# A minibinder for a DUF3237 domain-containing protein

The binder covered a surface of the target, a DUF3237 domain-containing protein from Pseudomonadota, formed mostly by β-strands and their adjoining loops. Small side chains, including threonines and glycines, lay among hydrophobic and charged ones. All structures and binding outcomes described here came from computation, not from experiment.

Target sequence: MTAVPPPARLDHRFLGTLAIEVERPMPAGVTPVGNRRFDMLRGGTFTGPRLSGIILPGGNDSLTQRADGAWHPDVRVLLETHDGARVLIYYRGIRTASQEVSDRLLAGEQVPWTDYYLRNAPWFETGDPRYAWLNGIMTVGVGRREGMMVIYEIFEIL

Starting binder, 84 residues: MKKEVFLLVVVRRKKDKDGKEKPKQKLFKANSLDELLDLVKDEDEGERIAAAVKALVKSNMTFRKFKVNENHEVSVYLTIYEED

A model of the two together, with the target as the first chain:
Amino acid sequence: MTAVPPPARLDHRFLGTLAIEVERPMPAGVTPVGNRRFDMLRGGTFTGPRLSGIILPGGNDSLTQRADGAWHPDVRVLLETHDGARVLIYYRGIRTASQEVSDRLLAGEQVPWTDYYLRNAPWFETGDPRYAWLNGIMTVGVGRREGMMVIYEIFEIL
Amino acid sequence: MKKEVFLLVVVRRKKDKDGKEKPKQKLFKANSLDELLDLVKDEDEGERIAAAVKALVKSNMTFRKFKVNENHEVSVYLTIYEED
Repeated sequence: MTAVPPPARLDHRFLGTLAIEVERPMPAGVTPVGNRRFDMLRGGTFTGPRLSGIILPGGNDSLTQRADGAWHPDVRVLLETHDGARVLIYYRGIRTASQEVSDRLLAGEQVPWTDYYLRNAPWFETGDPRYAWLNGIMTVGVGRREGMMVIYEIFEIL
Repeated sequence: MKKEVFLLVVVRRKKDKDGKEKPKQKLFKANSLDELLDLVKDEDEGERIAAAVKALVKSNMTFRKFKVNENHEVSVYLTIYEED
């Protein structure tokens, strides 16, 4: 008899690596929402066992810095798969780091990834039937910087 | 049991006569560094791509780029994961 089910466990599967090059950070100053910045994104790749392609140019990250210093990425990019499908990737996230570490990251310096916390929760959206399974999943990412590249290893929640 | 998978994407960004970049990608999949290096050896700029891949593996990093000339840039993206 299973009248009381066990607590849920977080199971996961590697989906791929998202790599996006920040081309030009564009501060917009302090607003009523926080310290706003737009990072213009050159593009990059998403590469994984079931989903691979180029991140097209034209995306951006509309970040806000909170009063406590944490940053919230807010990203929209378009993936063109190796076989021609278009997949929208959009996510919010959080980065917590000291101000010193944050300044070094903005300058493109390599910082040990254990010196900051960077996570996202990407959503995938497509009208292509070959990738329609993406419309029904939730994912999380563990992130790092490699100079001006933002890198996330993305895991599907099972 | 587990095996390593190396996924390499090489993106070539070439500027046309109007200054616009036209990126092209090529995906390589291998189960070892040596196999991956063998797959890329015959590509244009293959020695530089191989050197970039070796550097990424040594440094445990994902991305490196180099310019062939002022109108041609090559970007190398390496993802390594285990499959059960």

Each design changed the binder and was compared with the template, meaning the best design up to that point.

## Tyr81Glu

Tyr81Glu, in the binder's fourth strand, was predicted to impair binding. The tyrosine had rested against target Phe14 and Pro49, whereas the glutamate reached only Phe14. A charged side chain probably covered this nonpolar patch less well than a ring.

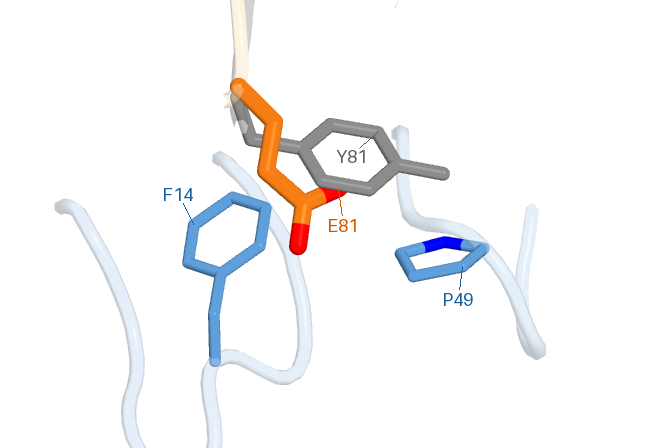
Tyr81Glu beside target Phe14 and Pro49, with the old side chain in gray, the new one in orange and target residues in blue. Each close-up shows one of several predicted models, with close polar atoms joined by dashes; some don't hold up in repeat predictions, and the text doesn't count them.

## Met61Ser

Affinity was expected to stay about the same with Met61Ser, in a binder loop. The methionine had lain against target Glu146, which the shorter serine only grazed, so that contact seemed to contribute little.

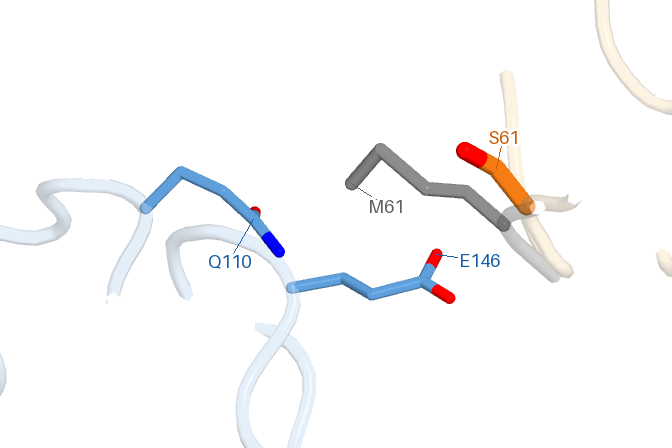
Met61Ser near target Gln110 and Glu146.

## Tyr81Phe

Tyr81Phe left predicted binding essentially unchanged. Phenylalanine met target Phe14 and Pro49 just as tyrosine had, suggesting that the ring could make these contacts without the hydroxyl.

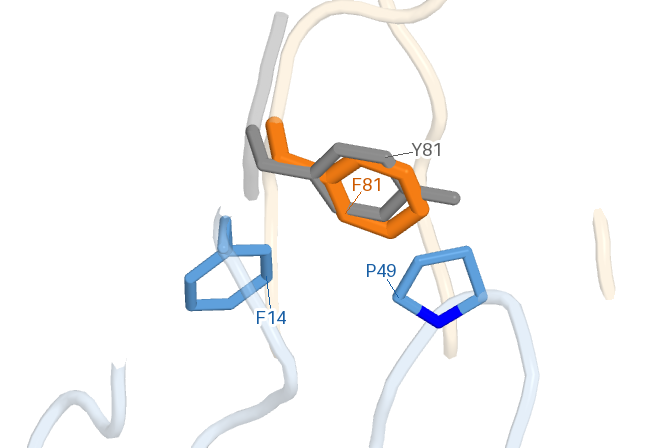
Tyr81Phe with target Phe14 and Pro49.

## Arg13Lys

In the first strand, Arg13Lys was expected to have little effect on affinity. The arginine had held its positive charge close to target Arg42, while the lysine hardly reached that residue. However, binder Glu21 and Glu73 lost their salt bridges to Arg42, which may have offset any relief from repulsion.

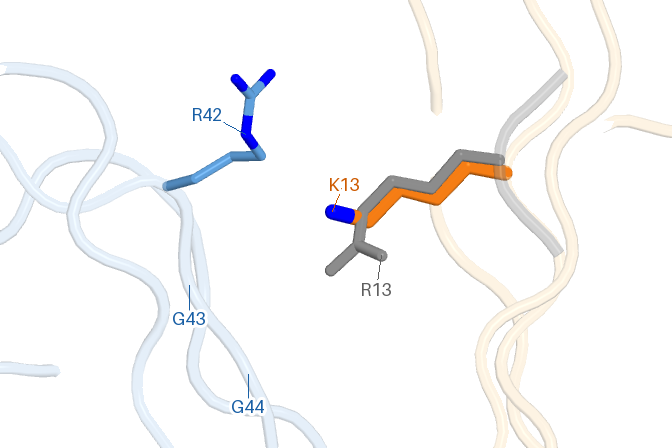
Arg13Lys near target Arg42, Gly43 and Gly44.

## Lys24Arg

No real change in binding was predicted for Lys24Arg, in the second strand. Both side chains merely brushed target Ile54, as might be expected of a position at the margin of the interface.

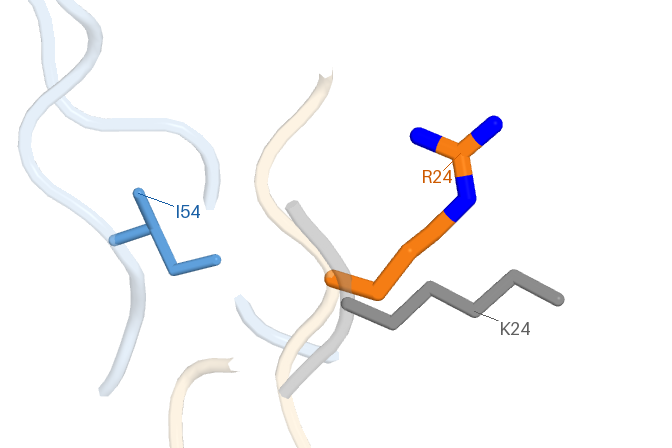
Lys24Arg near target Ile54.

## Lys65Arg/Tyr77Phe/Tyr81Glu

Together, Lys65Arg/Tyr77Phe/Tyr81Glu were expected to leave affinity roughly as it was. In the third strand, Arg65 preserved the salt bridge to target Glu21 and remained near the like charge of target Arg42. In the fourth, Phe77 retained target Ala19, Thr45 and Met149 but lost Gly44. Binder Thr62 also lost a hydrogen bond to target Glu146.

This time Glu81 touched both target Phe14 and Pro49. That might explain why its earlier penalty was not apparent, although the other changes could have compensated.

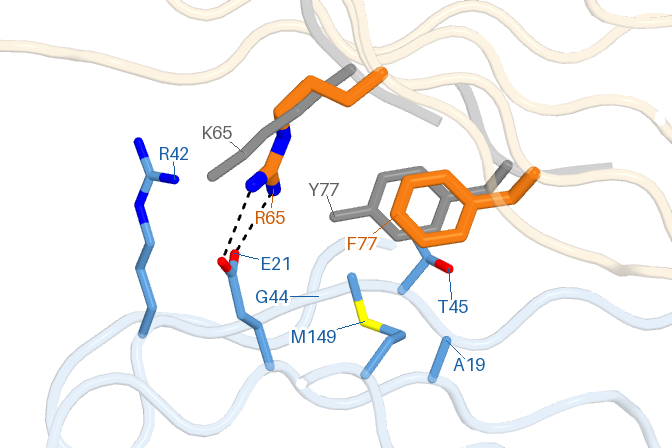
Tyr77Phe and Lys65Arg with target Ala19, Glu21, Arg42, Gly44, Thr45 and Met149.

## Phe63Val

Phe63Val, in the third strand, was predicted to improve binding greatly, and this design became the template. Like phenylalanine, valine made a backbone hydrogen bond to target Glu146 and sat against target Met149, so the contacts did not explain the gain. A compact, β-branched residue, which favors strand conformations, may have fitted here more easily than a bulky ring.

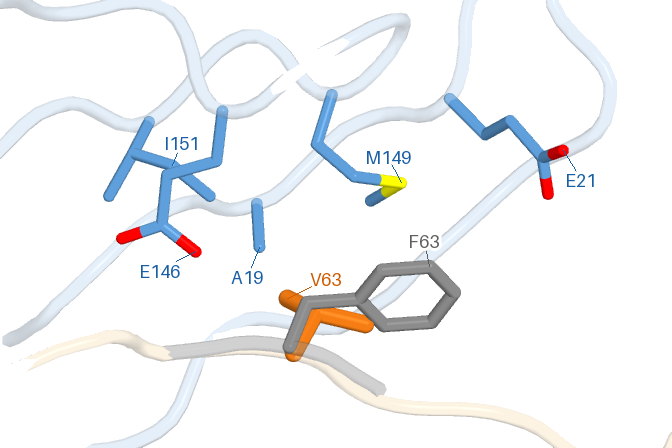
Phe63Val among target Ala19, Glu21, Glu146, Met149 and Ile151.

## Tyr77Glu

Affinity was expected to be reduced by Tyr77Glu. The tyrosine had spread over target Ala19, Gly44, Thr45 and Met149. Glutamate exchanged all of this for a hydrogen bond to target Thr47, while binder Thr79 lost its contact with that same threonine. In this template, the new bond apparently did not repay the lost packing.

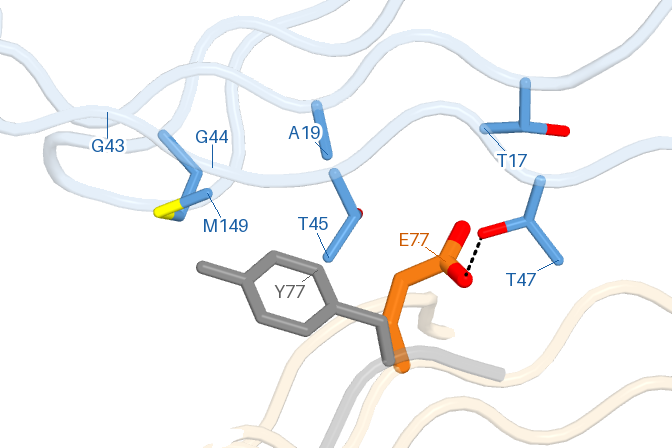
Tyr77Glu with target Ala19, Gly44, Thr45, Thr47 and Met149.

## Glu21Arg

Glu21Arg, in a binder loop, was predicted to impair binding. The glutamate had formed a salt bridge with target Arg42, whereas the arginine found no lasting partner. Binder Glu73 no longer sat near the like charge of target Glu21, but this was evidently not enough to compensate. Since Arg13Lys had broken the same salt bridge without a clear cost, adding positive charge near Arg42 may have been part of the problem.

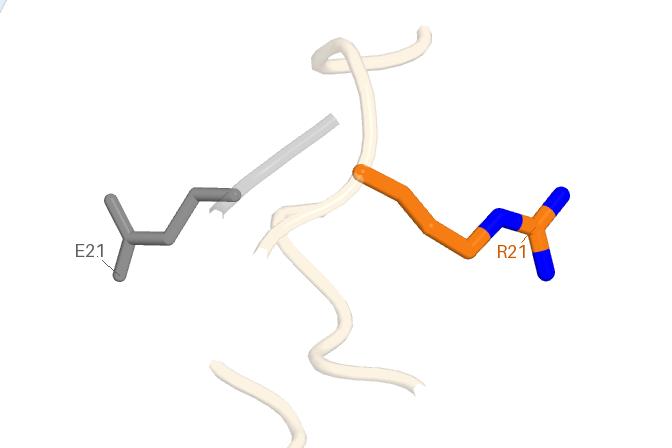
Glu21Arg, with the old binder overlaid on the new pose and no target residue near enough to be drawn.

## Gln25Phe

Gln25Phe, in the second strand, was expected to enhance affinity and was carried forward alongside Val63. The glutamine had lain against target Gly53, Ile54 and His82 and hydrogen-bonded to the backbone of target Glu80. Phenylalanine gave up the bond but kept the other contacts. Its flat, hydrophobic ring probably covered the glycine and the neighboring side chains better than a polar amide could.

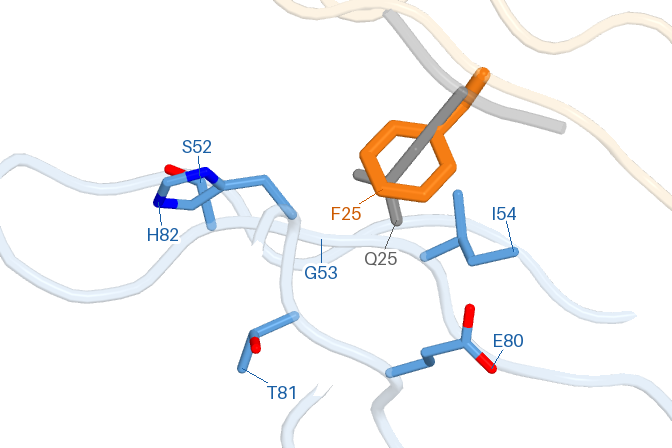
Gln25Phe with target Gly53, Ile54, Glu80 and His82.

## Val11Ile/Arg13Glu/Tyr77Phe

The combination Val11Ile/Arg13Glu/Tyr77Phe was predicted to impair binding. In the first strand, Ile11 settled against target Thr45 and Ile54, which valine had scarcely reached. Glu13 removed the like charge beside target Arg42, but lost the arginine's packing there and made no stable contact of its own. Phe77 kept target Ala19, Gly44 and Thr45 but not Met149.

In the nearby binder loop, Glu21 lost its salt bridge to target Arg42, and Pro23 came away from target Ile54 and Pro57. These losses may have outweighed the closer fit of Ile11, but no single change could be blamed.

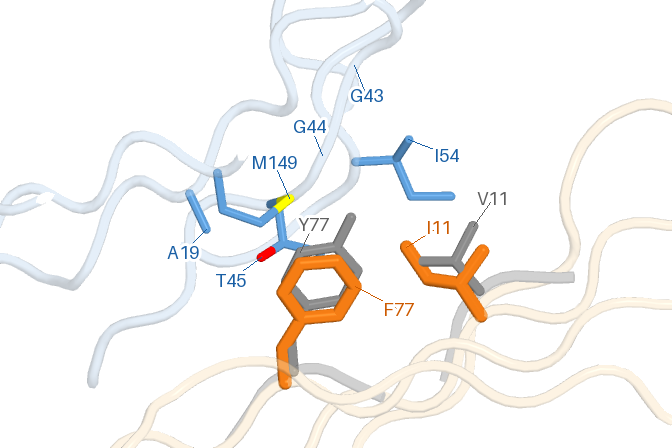
Tyr77Phe and Val11Ile with target Ala19, Gly44, Thr45, Ile54 and Met149.

## Met61Leu

With Met61Leu, expected affinity was much the same. Leucine leaned on target Glu146 as methionine had. Taken with the serine variant, this suggested a tolerant loop position.

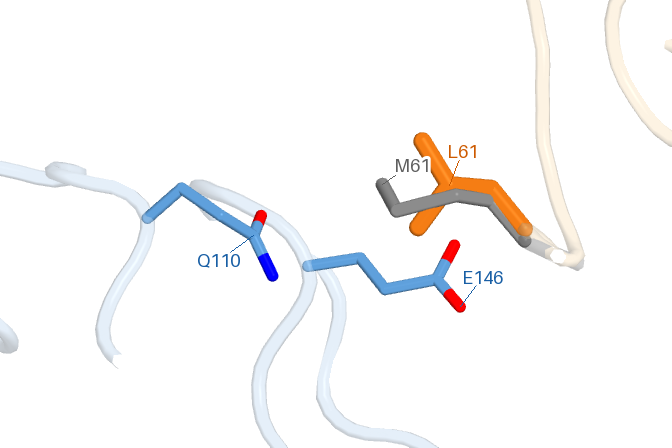
Met61Leu near target Gln110 and Glu146.

## Val63Tyr

Val63Tyr was expected to reduce affinity. The backbone hydrogen bond to target Glu146 and the contact with target Met149 both remained, but neighboring binder Thr62 lost a hydrogen bond to Glu146. Both aromatic residues at position 63 had now fared worse than valine, consistent with limited room for a ring.

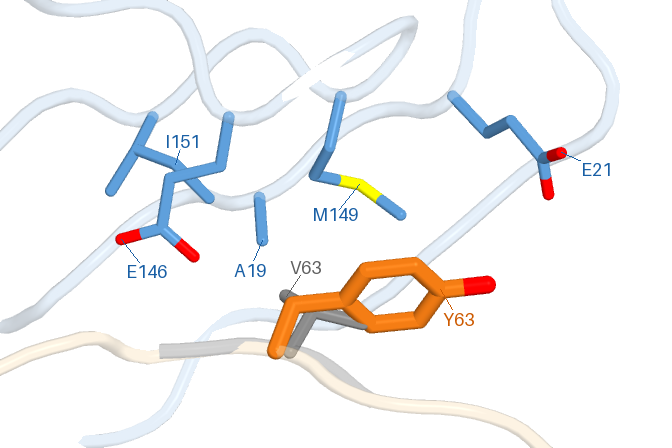
Val63Tyr among target Ala19, Glu21, Glu146, Met149 and Ile151.

## Tyr77Trp

Predicted binding was about equal after Tyr77Trp. Tryptophan covered target Ala19, Gly44, Thr45 and Met149, as tyrosine had. This patch of mostly small residues seemed to accept the larger ring without rewarding it.

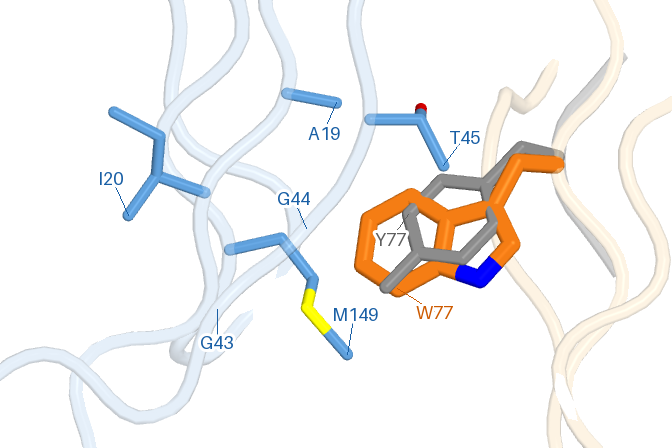
Tyr77Trp with target Ala19, Gly44, Thr45 and Met149.

## Tyr77Lys

Tyr77Lys was predicted to impair binding severely. The lysine made no persistent contact with the target, and the binder adopted a different pose. It supplied neither the ring's cover of target Ala19, Gly44, Thr45 and Met149 nor glutamate's hydrogen bond to target Thr47, which may explain why the original arrangement gave way.

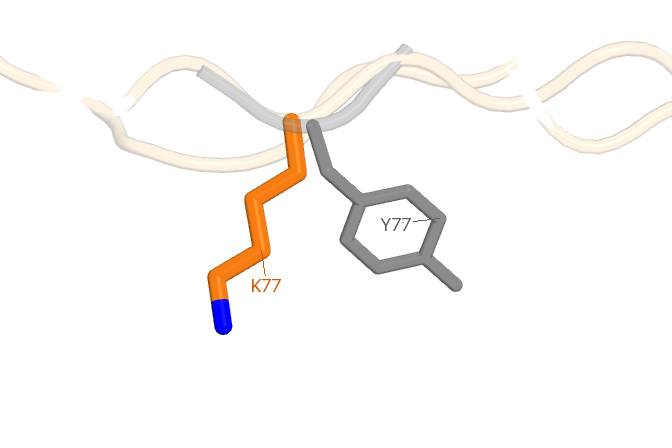
Tyr77Lys, with the old binder overlaid on the new pose and no target residue near enough to be drawn.

## Leu7Ala/Val9Met/Tyr77Glu

Leu7Ala/Val9Met/Tyr77Glu was expected to enhance affinity, and this design became the template. In the first strand, Ala7 gave up leucine's contact with target Gly48 and only skimmed target Thr47. Met9 kept valine's contacts with target Thr45 and Thr47 and extended to Gly53. Glu77 again traded the ring's packing for a hydrogen bond to target Thr47. Further along the fourth strand, binder Thr79 gained a hydrogen bond to target Thr17, and binder Tyr81 reached Gly48.

Tyr77Glu alone had been unfavorable in an earlier template that lacked Phe25, so its effect appeared to depend on context. A smaller residue at 7 and a longer one at 9 may have let the strands settle differently, but the gain could be credited only to the set.

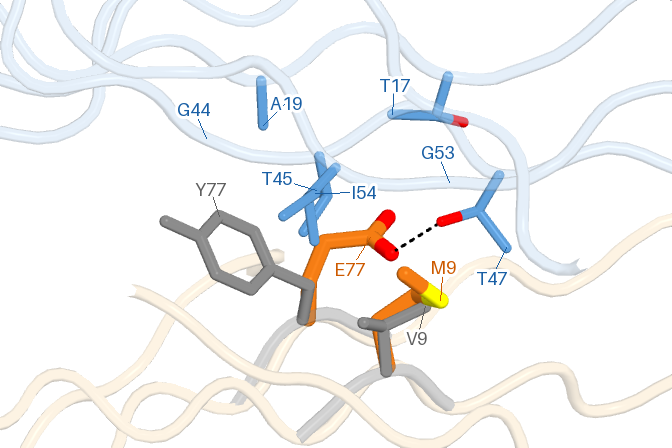
Tyr77Glu and Val9Met with target Thr17, Ala19, Gly44, Thr45, Thr47 and Gly53.

## Met9Ile

Met9Ile was predicted to make little difference to binding, and the template kept its methionine. Isoleucine likewise touched target Thr45, Thr47 and Gly53. Binder Leu27 gained contact with target Ser52, and binder Glu77 with target Thr45, without evident benefit. Either hydrophobic side chain seemed able to fill the site.

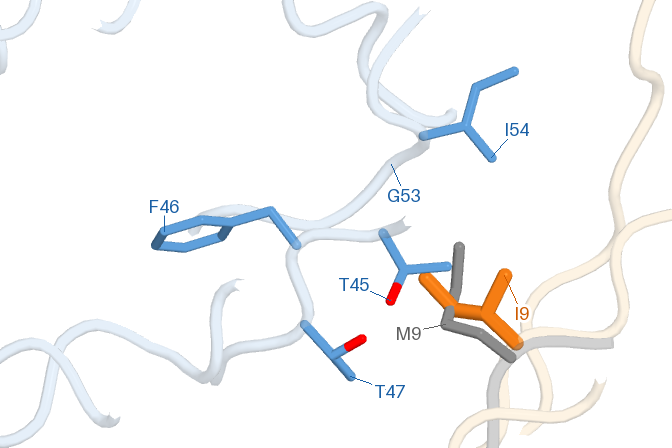
Met9Ile with target Thr45, Thr47 and Gly53.

## The best design

The best design carried Leu7Ala/Val9Met/Gln25Phe/Phe63Val/Tyr77Glu. It was expected to have far higher affinity than the starting binder, and its interface was modelled with confidence.

Final binder: MKKEVFALMVVRRKKDKDGKEKPKFKLFKANSLDELLDLVKDEDEGERIAAAVKALVKSNMTVRKFKVNENHEVSVELTIYEED

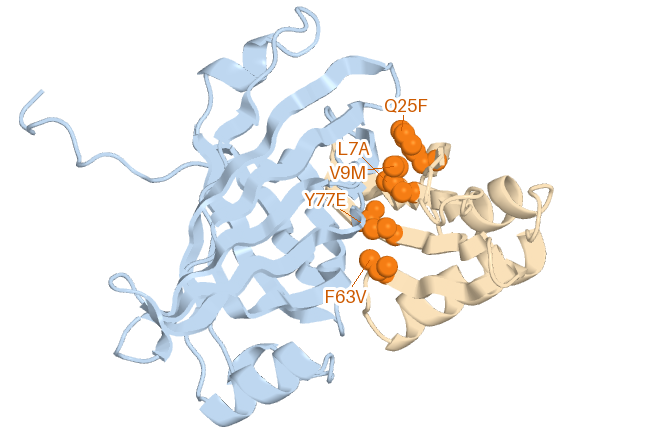
The whole final complex, with the target in pale blue, the binder in pale orange and side chains that differed from the start as orange spheres.

## What the target wants from a binder

The predictions favored matching side-chain size to each part of this surface. The clearest preferences were compact valine at binder position 63, against target Met149, and phenylalanine at 25, over target Gly53, Ile54 and His82. Methionine or isoleucine suited position 9, beside target Thr45, Thr47 and Gly53, while tyrosine or phenylalanine suited 81, against target Phe14 and Pro49. Position 77 accepted tyrosine or tryptophan, and glutamate was favored there only as part of the set with Ala7 and Met9.

Polar contacts framed this packing. Binder Thr62 hydrogen-bonded to target Arg144 and Glu146, and binder Thr79 to target Thr17, although neither threonine was varied. Binder Glu21 and Glu73 paired with target Arg42, and binder Lys65 with target Glu21. Binder position 61 and conservative swaps at 13 and 24 mattered little.

The predictions argued against an aromatic ring at binder position 63, arginine at 21, glutamate alone at 77 or 81 and, most strongly, lysine at 77.